Designing a minibinder against a Streptomyces mercuric resistance operon regulatory protein

The chosen site on this mercuric resistance operon regulatory protein, from an unclassified Streptomyces, posed a problem of mixed chemistry. Leucines, alanines and a proline offered nonpolar surface, but acidic side chains and exposed backbone lay among them. A binder had to cover the former without stranding polar groups away from water. All structures, and all verdicts on whether a replacement helped binding, came from computation rather than measurement.

Target sequence: MSDQEEAREEPREYRMKELADAAGITVRTVRFYRERGLIPPPRREGRIAWYDAHHLARLRTIAALLERGHTLNGIADLATAFESGRDVGEVLGLGEPTEETPVRLTPEALADHFEGEVTAENLATALELGYLATDGDDLVHISRRLLDVSAALVREGVPLAAVFDAARQVRTHADALAELFATTLQTHAGATDPRTLRPLAKSVVDAELSMALDRHLRKG

Starting binder, 65 residues: SMSEKEQTIELYRLFAELGIDDVREAAFLKKEAKRLMKEDGMTLEEVMEKFKAAHDDDDDDDDDD

The predicted pose of the binder on its target:
């Protein structure tokens, strides 16, 4: 009989050294990030501090952002600007994993990318809609995929203002669809891991959109 | 108090209203606005009025009666 028990489960909670070891960094680095407000405070039992899987995920996300060229000041400033690390974490990937990858750009690089369609007004609109965030003098677009698609649409002759108008409306429908699937799955599949069900929901939407596009574009 | 993002939106909207559409120029002026707020202690509203006044003075020099 093989004893594989020690390899099959990570602790639900960590002491600081265990957290640092799991994240592949030093205790000094964990302490530094905590002092900067980049990870949430630990749960306390008297003088003992406990960290959990959320803290570990946050540390791994910070490492990934640093490897992509973000600065600690930029990461901390965005966290402060959004009131809580949850919102900033999702924009910068500090929370739960997402398929969307942020992109850091100077305003000059953004202007070059869109060949004159980026104006002060369009920039303000992108910030207001939440597609852009500030990081000092630089900008962070929440999704490379959306950035690239927007630029492709502009190259095809769609004015950037019209791209934003369409994007606003798409977001409204996406929010409604996400709410629909969240409610349906909680009602009928509540014991199933949401990470298993997320790709199925996206596949349903993709298939329905594909068929709807066929109907509307074929008639043209 | 207004967040960094909200301040940035207000400044770019003002620059658009003033006809400053070039993103490179707008980004430079936004940088100068933030310097005035941080180093000179100006409020956002004071900085915005400063830019509006400077723009109006330039227009007055070119105005035909």
């Amino acid at each position: 009989m093989s004893d594989q028990e020690e390899a099959r489960e990570e602790p639900r909670e960590y002491r600081m050294k265990e957290l640092a070891d799991a994240a592949g960094i030093t205790v000094r680095t964990v302490r530094f990030y905590r002092e900067r407000g980049l990870i949430p405070p630990p749960r306390r039992e008297g003088r003992i501090a406990w960290y959990d899987a959320h803290h570990l995920a946050r540390l791994r996300t910070i490492a990934a952002l640093l490897e992509r060229g973000h600065t600690l000041n930029g990461i901390a400033d965005l966290a402060t600007a959004f009131e809580s690390g949850r919102d900033v974490g999702e924009v910068l990937g500090l929370g739960e994993p997402t398929e969307e990858t942020p992109v850091r750009l100077t305003p000059e690089a953004l202007a070059d990318h869109f060949e004159g369609e980026v104006t002060a007004e369009n920039l303000a609109t992108a910030l207001e809609l939440g597609y852009l965030a500030t990081d000092g003098d630089d900008l962070v677009h929440i999704s490379r995929r959306l950035l690239d698609v927007s630029a492709a649409l502009v190259r095809e002759g769609v004015p950037l203002a019209a791209v934003f108008d369409a994007a606003r409306q798409v977001r409204t429908h996406a929010d409604a669809l996400a709410e629909l699937f969240a409610t349906t799955l909680q009602t009928h599949a509540g014991a199933t891991d949401p990470r298993t069900l997320r790709p199925l929901a996206k596949s349903v939407v993709d298939a329905e959109l594909s068929m709807a596009l066929d109907r509307h574009l074929r008639k043209g | 108090s207004m967040s960094e993002k909200e301040q940035t939106i207000e400044l770019y909207r003002l620059f658009a209203e003033l006809g400053i559409d070039d993103v490179r120029e707008a980004a430079f002026l936004k940088k100068e606005a933030k310097r005035l707020m941080k180093e000179d202690g100006m409020t956002l509203e004071e900085v915005m009025e400063k830019f509006k006044a400077a723009h109006d003075d330039d227009d007055d020099d070119d105005d035909d009666d």

In the starting model, the binder's first helix lay along the target helix running from Ala120 to Glu128. Its second helix reached target Pro107, Val118 and the loop carrying Gly136 and Asp137. Each round modified the best design so far, called the reference, and was compared with it.

Round 1. Asparagine in place of binder Asp21, with isoleucine in place of Ala26, was predicted to be beneficial. Asp21, in the loop between these binder helices, had only grazed the target, whereas Asn21 rested on target Thr119 and hydrogen-bonded to the backbone of Ala120. On the second helix, Ile26 reached target Ala120 and Leu123, where alanine had hardly made contact. Better nonpolar coverage and one less negative charge near an acidic surface were both plausible causes, and could not be separated. Although binder Lys5 and Thr8 lost some packing, both replacements were carried forward.

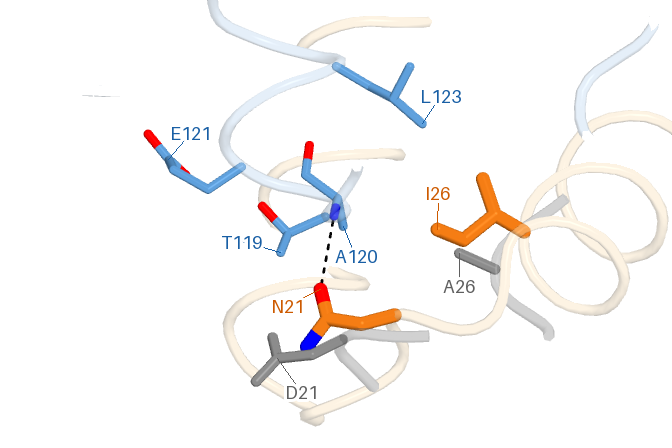
Asparagine in place of Asp21 and isoleucine in place of Ala26 near target Thr119, Ala120, Glu121 and Leu123, with old side chains gray, new ones orange and target residues blue. The close-ups each come from a single predicted structure, whose polar contacts are dashed; a bond that most other predictions lack is treated as absent in the text.

Round 2. Threonine in place of binder Ile9 and tyrosine in place of Arg24 gave a deleterious prediction. Ile9, on the first helix, had covered target Leu127 and Glu128, but the smaller threonine touched only Ala124. Tyr24 kept the contact with target Glu108 and added Pro107, while the binder moved and its Lys31 lost a salt bridge to target Asp137. Reduced nonpolar cover or the loss of a positive charge beside Glu108 might have been responsible. Neither replacement was kept.

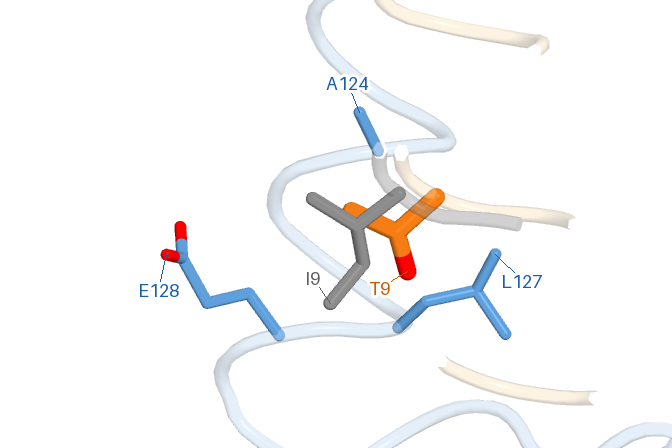
Threonine in place of Ile9, with target Ala124, Leu127 and Glu128.

Round 3. With threonine in place of binder Ser3 and phenylalanine in place of Tyr12, the predicted effect was beneficial. Position 3 made no lasting target contact in either form. Phe12, on the first helix, kept tyrosine's contacts with target Leu123, Ala124 and Leu127 and also reached Leu139. Removing a hydroxyl from these nonpolar surroundings was the likelier explanation, though it was not tested alone. Binder Lys5 and Thr8 regained their packing, Lys31 lost its salt bridge, and this design became the reference.

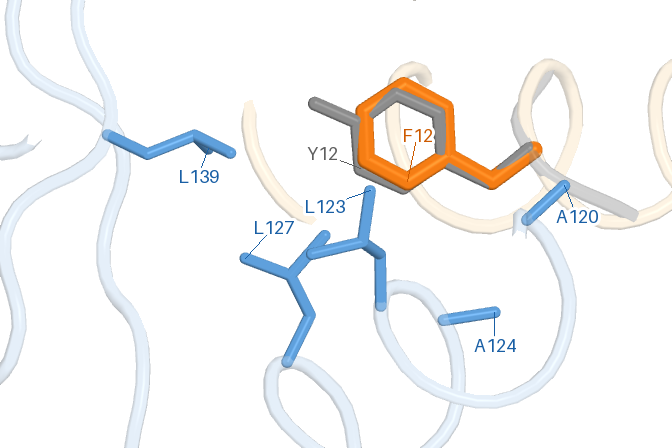
Phenylalanine in place of Tyr12, the old binder overlaid on the new pose, with target Ala120, Leu123, Ala124, Leu127 and Leu139.

Round 4. Tyrosines in place of binder Glu4 and Thr8 were predicted to be strongly deleterious. Glu4 had lain against target Thr134, which Tyr4 only brushed. Tyr8 kept a contact with Thr134 and hydrogen-bonded to the backbone of Gly136, but gave up Leu127, and binder Phe12 lost target Leu139. The rings may have been too bulky for this end of the first helix, and the pair was discarded.

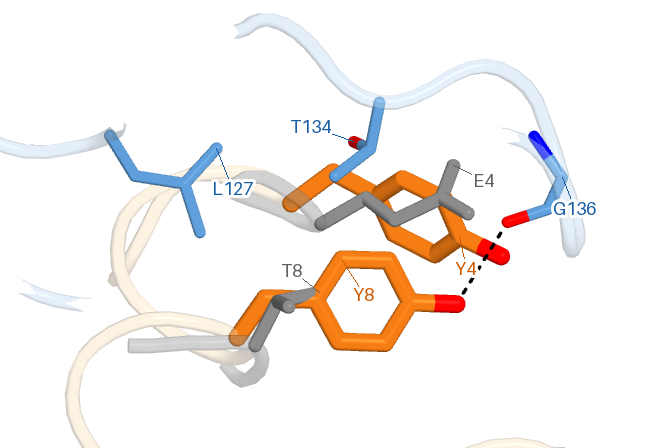
Tyrosines in place of Thr8 and Glu4, with target Leu127, Thr134 and Gly136.

Round 5. Lysine in place of binder Ile26, together with isoleucine in place of Ala27, was also strongly deleterious in the prediction. Ile26 had covered target Ala120 and Leu123, and Ala27 had touched Pro107. The variant could not be placed reliably on the target, so its contacts were unknown. A charge on a nonpolar patch, or a branched side chain crowding Pro107, could have caused this. The reference stood.

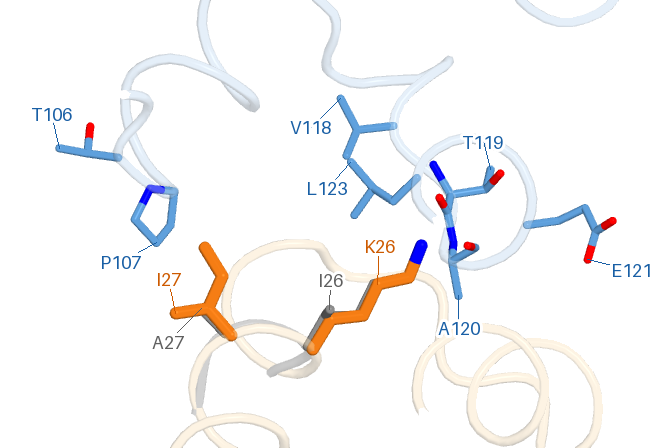
Lysine in place of Ile26 and isoleucine in place of Ala27, overlaid on the earlier design's pose, with target residues including Pro107, Val118, Ala120 and Leu123.

Round 6. On its own, isoleucine in place of binder Thr8 was predicted to be deleterious. Like tyrosine before it, isoleucine kept target Thr134 but lost Leu127. Further along the helix, Phe12 lost target Leu139 and Arg13 lost its salt bridge to Glu121. A larger residue here seemed to disturb the seating of the helix, and threonine stayed.

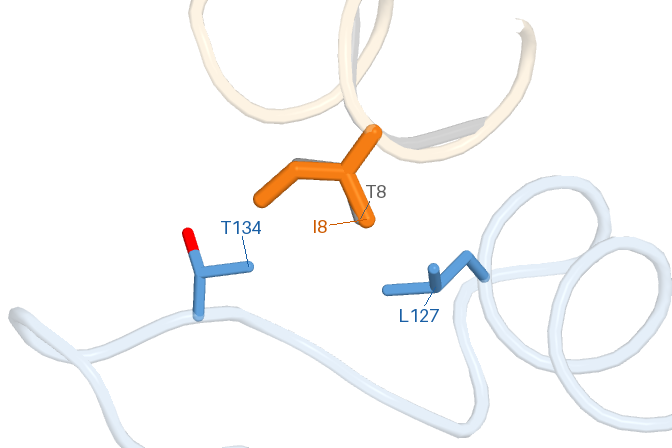
Isoleucine in place of Thr8, the old binder overlaid on the new pose, with target Leu127 and Thr134.

Round 7. A deleterious prediction followed from leucine in place of binder Arg13. From the first helix, arginine had formed salt bridges with target Glu121 and Glu128 while lying across Ala124. Leucine retained only the Ala124 contact, which suggested that nonpolar packing could not substitute for charge pairing here. Arginine was retained.

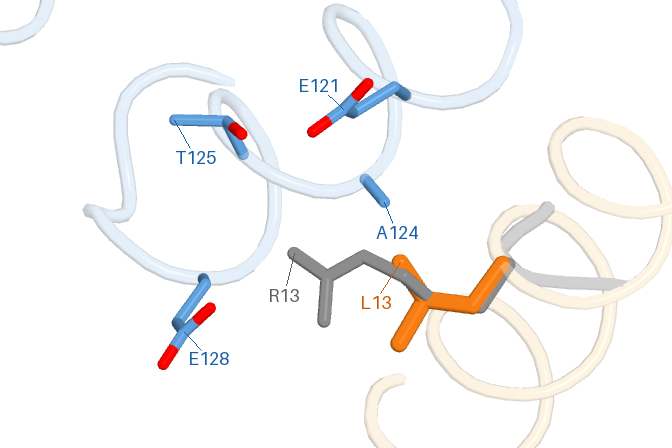
Leucine in place of Arg13, with target Glu121, Ala124, Thr125 and Glu128.

Round 8. Leucine in place of binder Phe12, combined with aspartate in place of Asn21, was predicted to be strongly deleterious. Leu12 still touched target Leu123 and Ala124 and added Ala120, but fell short of Leu127 and Leu139. Asp21 kept asparagine's contacts, including the backbone hydrogen bond, while binder Lys30 lost its hydrogen bond to target Gly136. The smaller side chain and the restored negative charge were both suspects, and both were dropped.

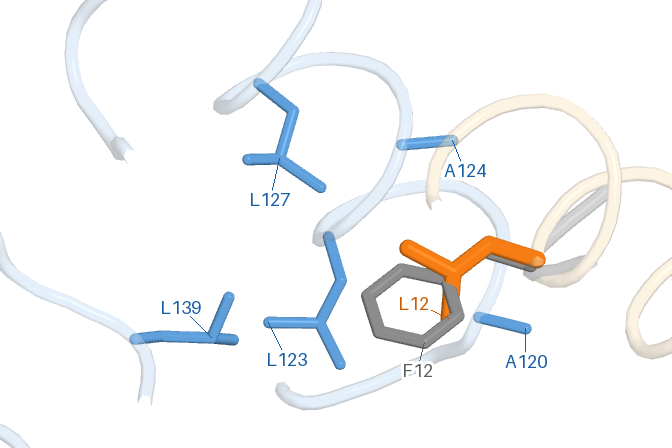
Leucine in place of Phe12, with target Ala120, Leu123, Ala124, Leu127 and Leu139.

Round 9. Lysine in place of binder Arg13 was predicted to be neutral. It kept the salt bridge to target Glu128 while giving up Glu121 and Ala124. Set beside the leucine result, this implied that a positive charge near Glu128 mattered more than arginine's full set of contacts. The reference kept its arginine.

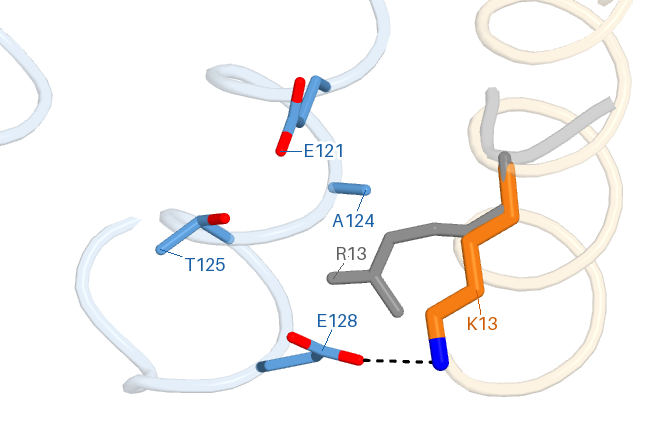
Lysine in place of Arg13, with target Glu121, Ala124, Thr125 and Glu128.

Round 10. Methionine in place of binder Ala27 was predicted to be beneficial. Alanine had touched only target Pro107, whereas methionine extended from the second helix to Thr134, Asp137 and Leu139 as well. Its flexible, unbranched chain probably filled space that had been empty. The binder settled differently, bringing its Val23 against target Leu123 and its Lys30 against Thr134, and restoring the salt bridge from Lys31 to Asp137. Binder Lys5, Thr8 and Phe12 each gave up some packing. This design became the reference.

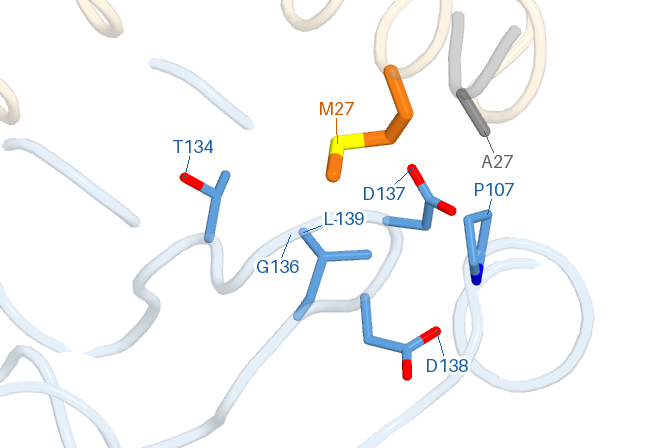
Methionine in place of Ala27, with target Pro107, Thr134, Gly136, Asp137, Asp138 and Leu139.

Round 11. Valine in place of binder Phe15 came out as deleterious in the prediction. Valine actually made closer contact with target Ala120 than phenylalanine had, but the binder moved and its Met27 lost target Asp137. The local contacts did not explain the result, though the ring may have supported the binder's own fold. Phe15 stayed.

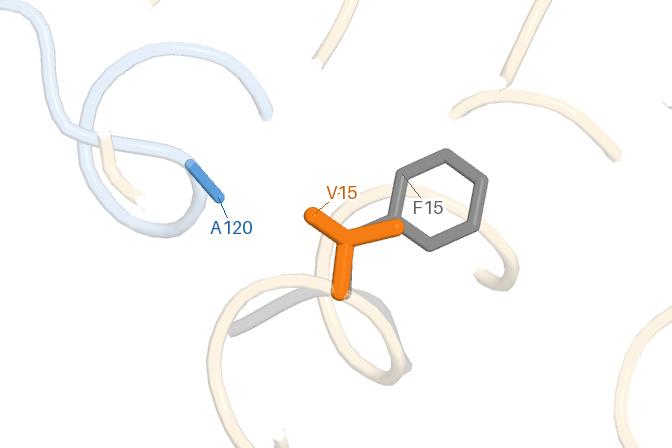
Valine in place of Phe15, with target Ala120.

Round 12. Leucine in place of binder Lys30 and lysine in place of His55 were together predicted to be neutral. Leucine lay against target Thr134 as lysine had, suggesting that this contact needed no charge. Position 55, on the third helix, stayed clear of the target. The binder moved and Met27 again lost target Asp137, this time without evident cost. The pair was not adopted.

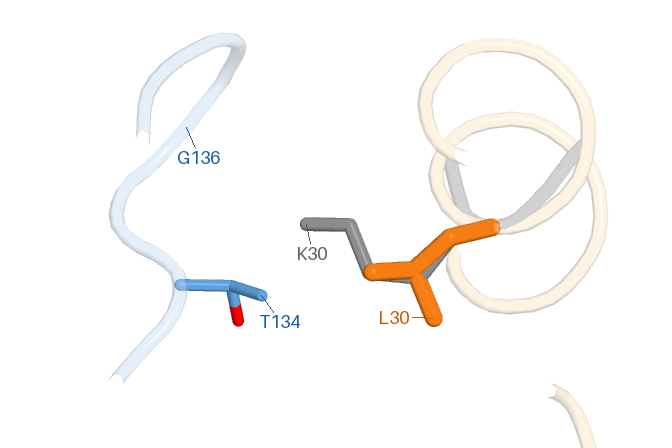
Leucine in place of Lys30, with target Thr134 and Gly136.

Round 13. The prediction was neutral for isoleucine in place of binder Glu10 with glutamine in place of Asp65. Neither position, on the first helix and at the chain's end respectively, engaged the target before or after. Despite some movement of the binder, removing these charges had little effect, and the reference was unchanged.

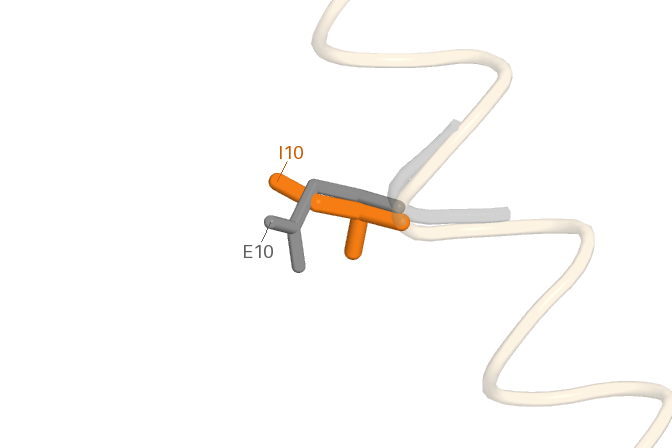
Isoleucine in place of Glu10, with no target residue near enough to draw.

Round 14. Tyrosine in place of binder Phe12 and aspartate in place of Asn21, both returns to the starting residues, were predicted to be strongly deleterious. Tyr12 touched the same target residues as phenylalanine, Leu123, Ala124 and Leu127. Asp21 stayed on Thr119 but lost the hydrogen bond to Ala120. As the binder moved, its Val23 left target Leu123 and its Met27 left Asp137. Either replacement could have contributed, and neither was kept.

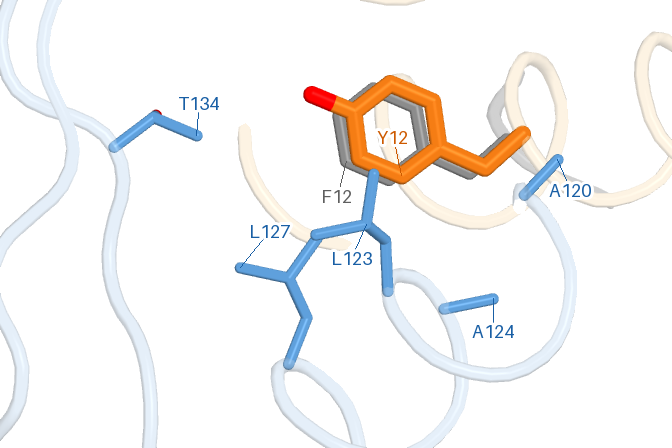
Tyrosine in place of Phe12, with target Ala120, Leu123, Ala124, Leu127 and Thr134.

Round 15. Arginine in place of binder Lys31, on the second helix, had a neutral predicted effect. It preserved the salt bridge to target Asp137 and added packing against that residue, with some repositioning of the binder. Either positive side chain appeared adequate, and lysine remained.

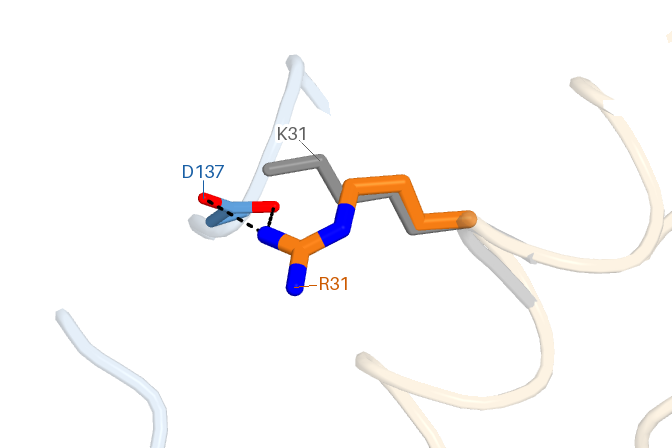
Arginine in place of Lys31, with target Asp137.

Round 16. Alanine in place of binder Asp56 was likewise predicted to be neutral. The binder's placement changed, but this third-helix position made no stable target contact with either residue. The replacement was not carried forward.

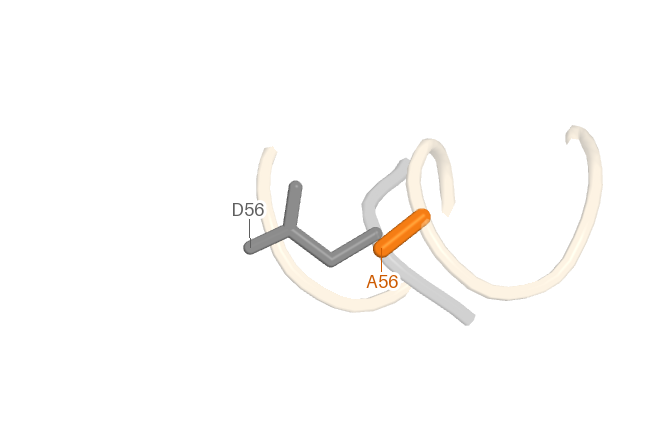
Alanine in place of Asp56, with no target residue near enough to draw.

Round 17. Tyrosine in place of binder Phe12, now with glutamine in place of Asn21, gave a strongly deleterious prediction. Tyrosine again kept the ring's contacts. The longer glutamine lost the hydrogen bond to target Ala120 and only skimmed Val118 and Thr119, so an amide alone seemed insufficient to hold that bond. Binder Val23 and Met27 lost the same contacts as in round 14, and the reference stood.

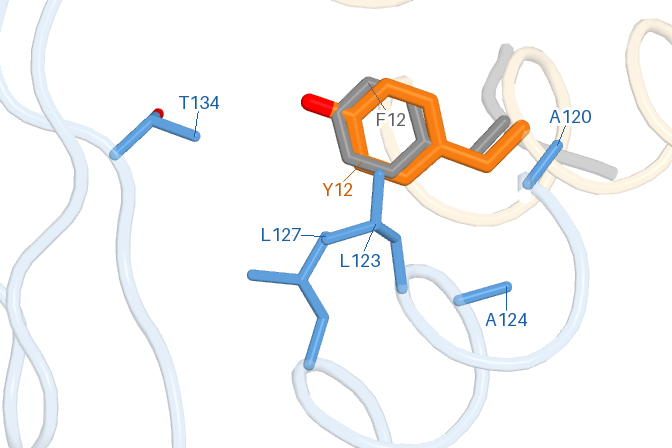
Tyrosine in place of Phe12, with target Ala120, Leu123, Ala124, Leu127 and Thr134.

Round 18. Tyrosine in place of binder Phe12, paired with lysine in place of His55, was predicted to be strongly deleterious. Lys55 was away from the target and had been tolerated in round 12, which pointed to tyrosine as the cause. The ring's contacts persisted, but the binder moved, its Val23 left target Leu123, and its Met27 left Thr134 and Asp137. The hydroxyl probably fitted poorly in this nonpolar region and unsettled the second helix. It might therefore have accounted for rounds 14 and 17 as well. The variant was rejected.

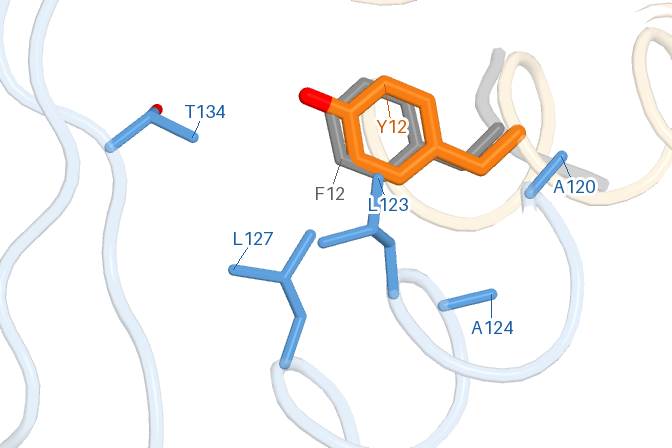
Tyrosine in place of Phe12, with target Ala120, Leu123, Ala124, Leu127 and Thr134.

The best design overall was that of round 10, carrying Thr3, Phe12, Asn21, Ile26 and Met27. It was predicted to be much better than the starting binder, and its interface was modelled with confidence.

Final sequence: SMTEKEQTIELFRLFAELGINDVREIMFLKKEAKRLMKEDGMTLEEVMEKFKAAHDDDDDDDDDD

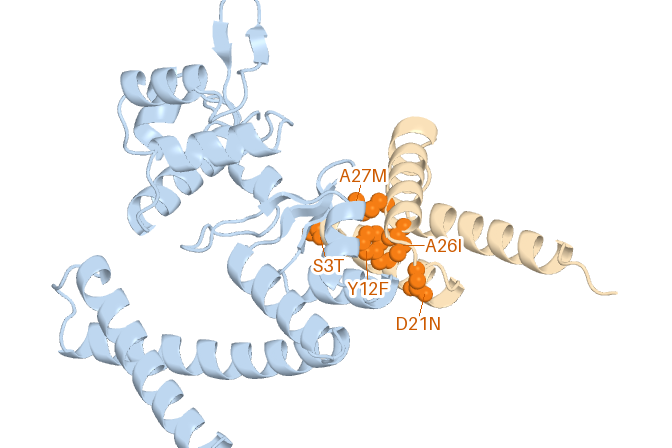
The final complex, with the target pale blue, the binder pale orange and side chains that differ from the start as orange spheres.

The predictions favored a nonpolar center with positive charges at its edges. That center comprised binder Phe12 on target Leu123, Ala124 and Leu127, and a long, flexible Met27 reaching Pro107, Thr134 and Leu139. Binder Ile9, Val23 and Ile26 completed the cover, and Asn21 supplied a hydrogen bond to the backbone of target Ala120, although none of these was tested alone. Arginine or lysine served at binder position 13, facing target Glu128, and at position 31, facing Asp137.

The predictions disfavored tyrosine at binder position 12, residues larger than threonine at 8, loss of the charge at 13 and valine at 15. Leucine at 12, aspartate or glutamine at 21, and lysine at 26 with isoleucine at 27 also warranted caution, on the weaker evidence of paired replacements. Replacements at the noncontacting positions 10, 55, 56 and 65 offered no predicted gain.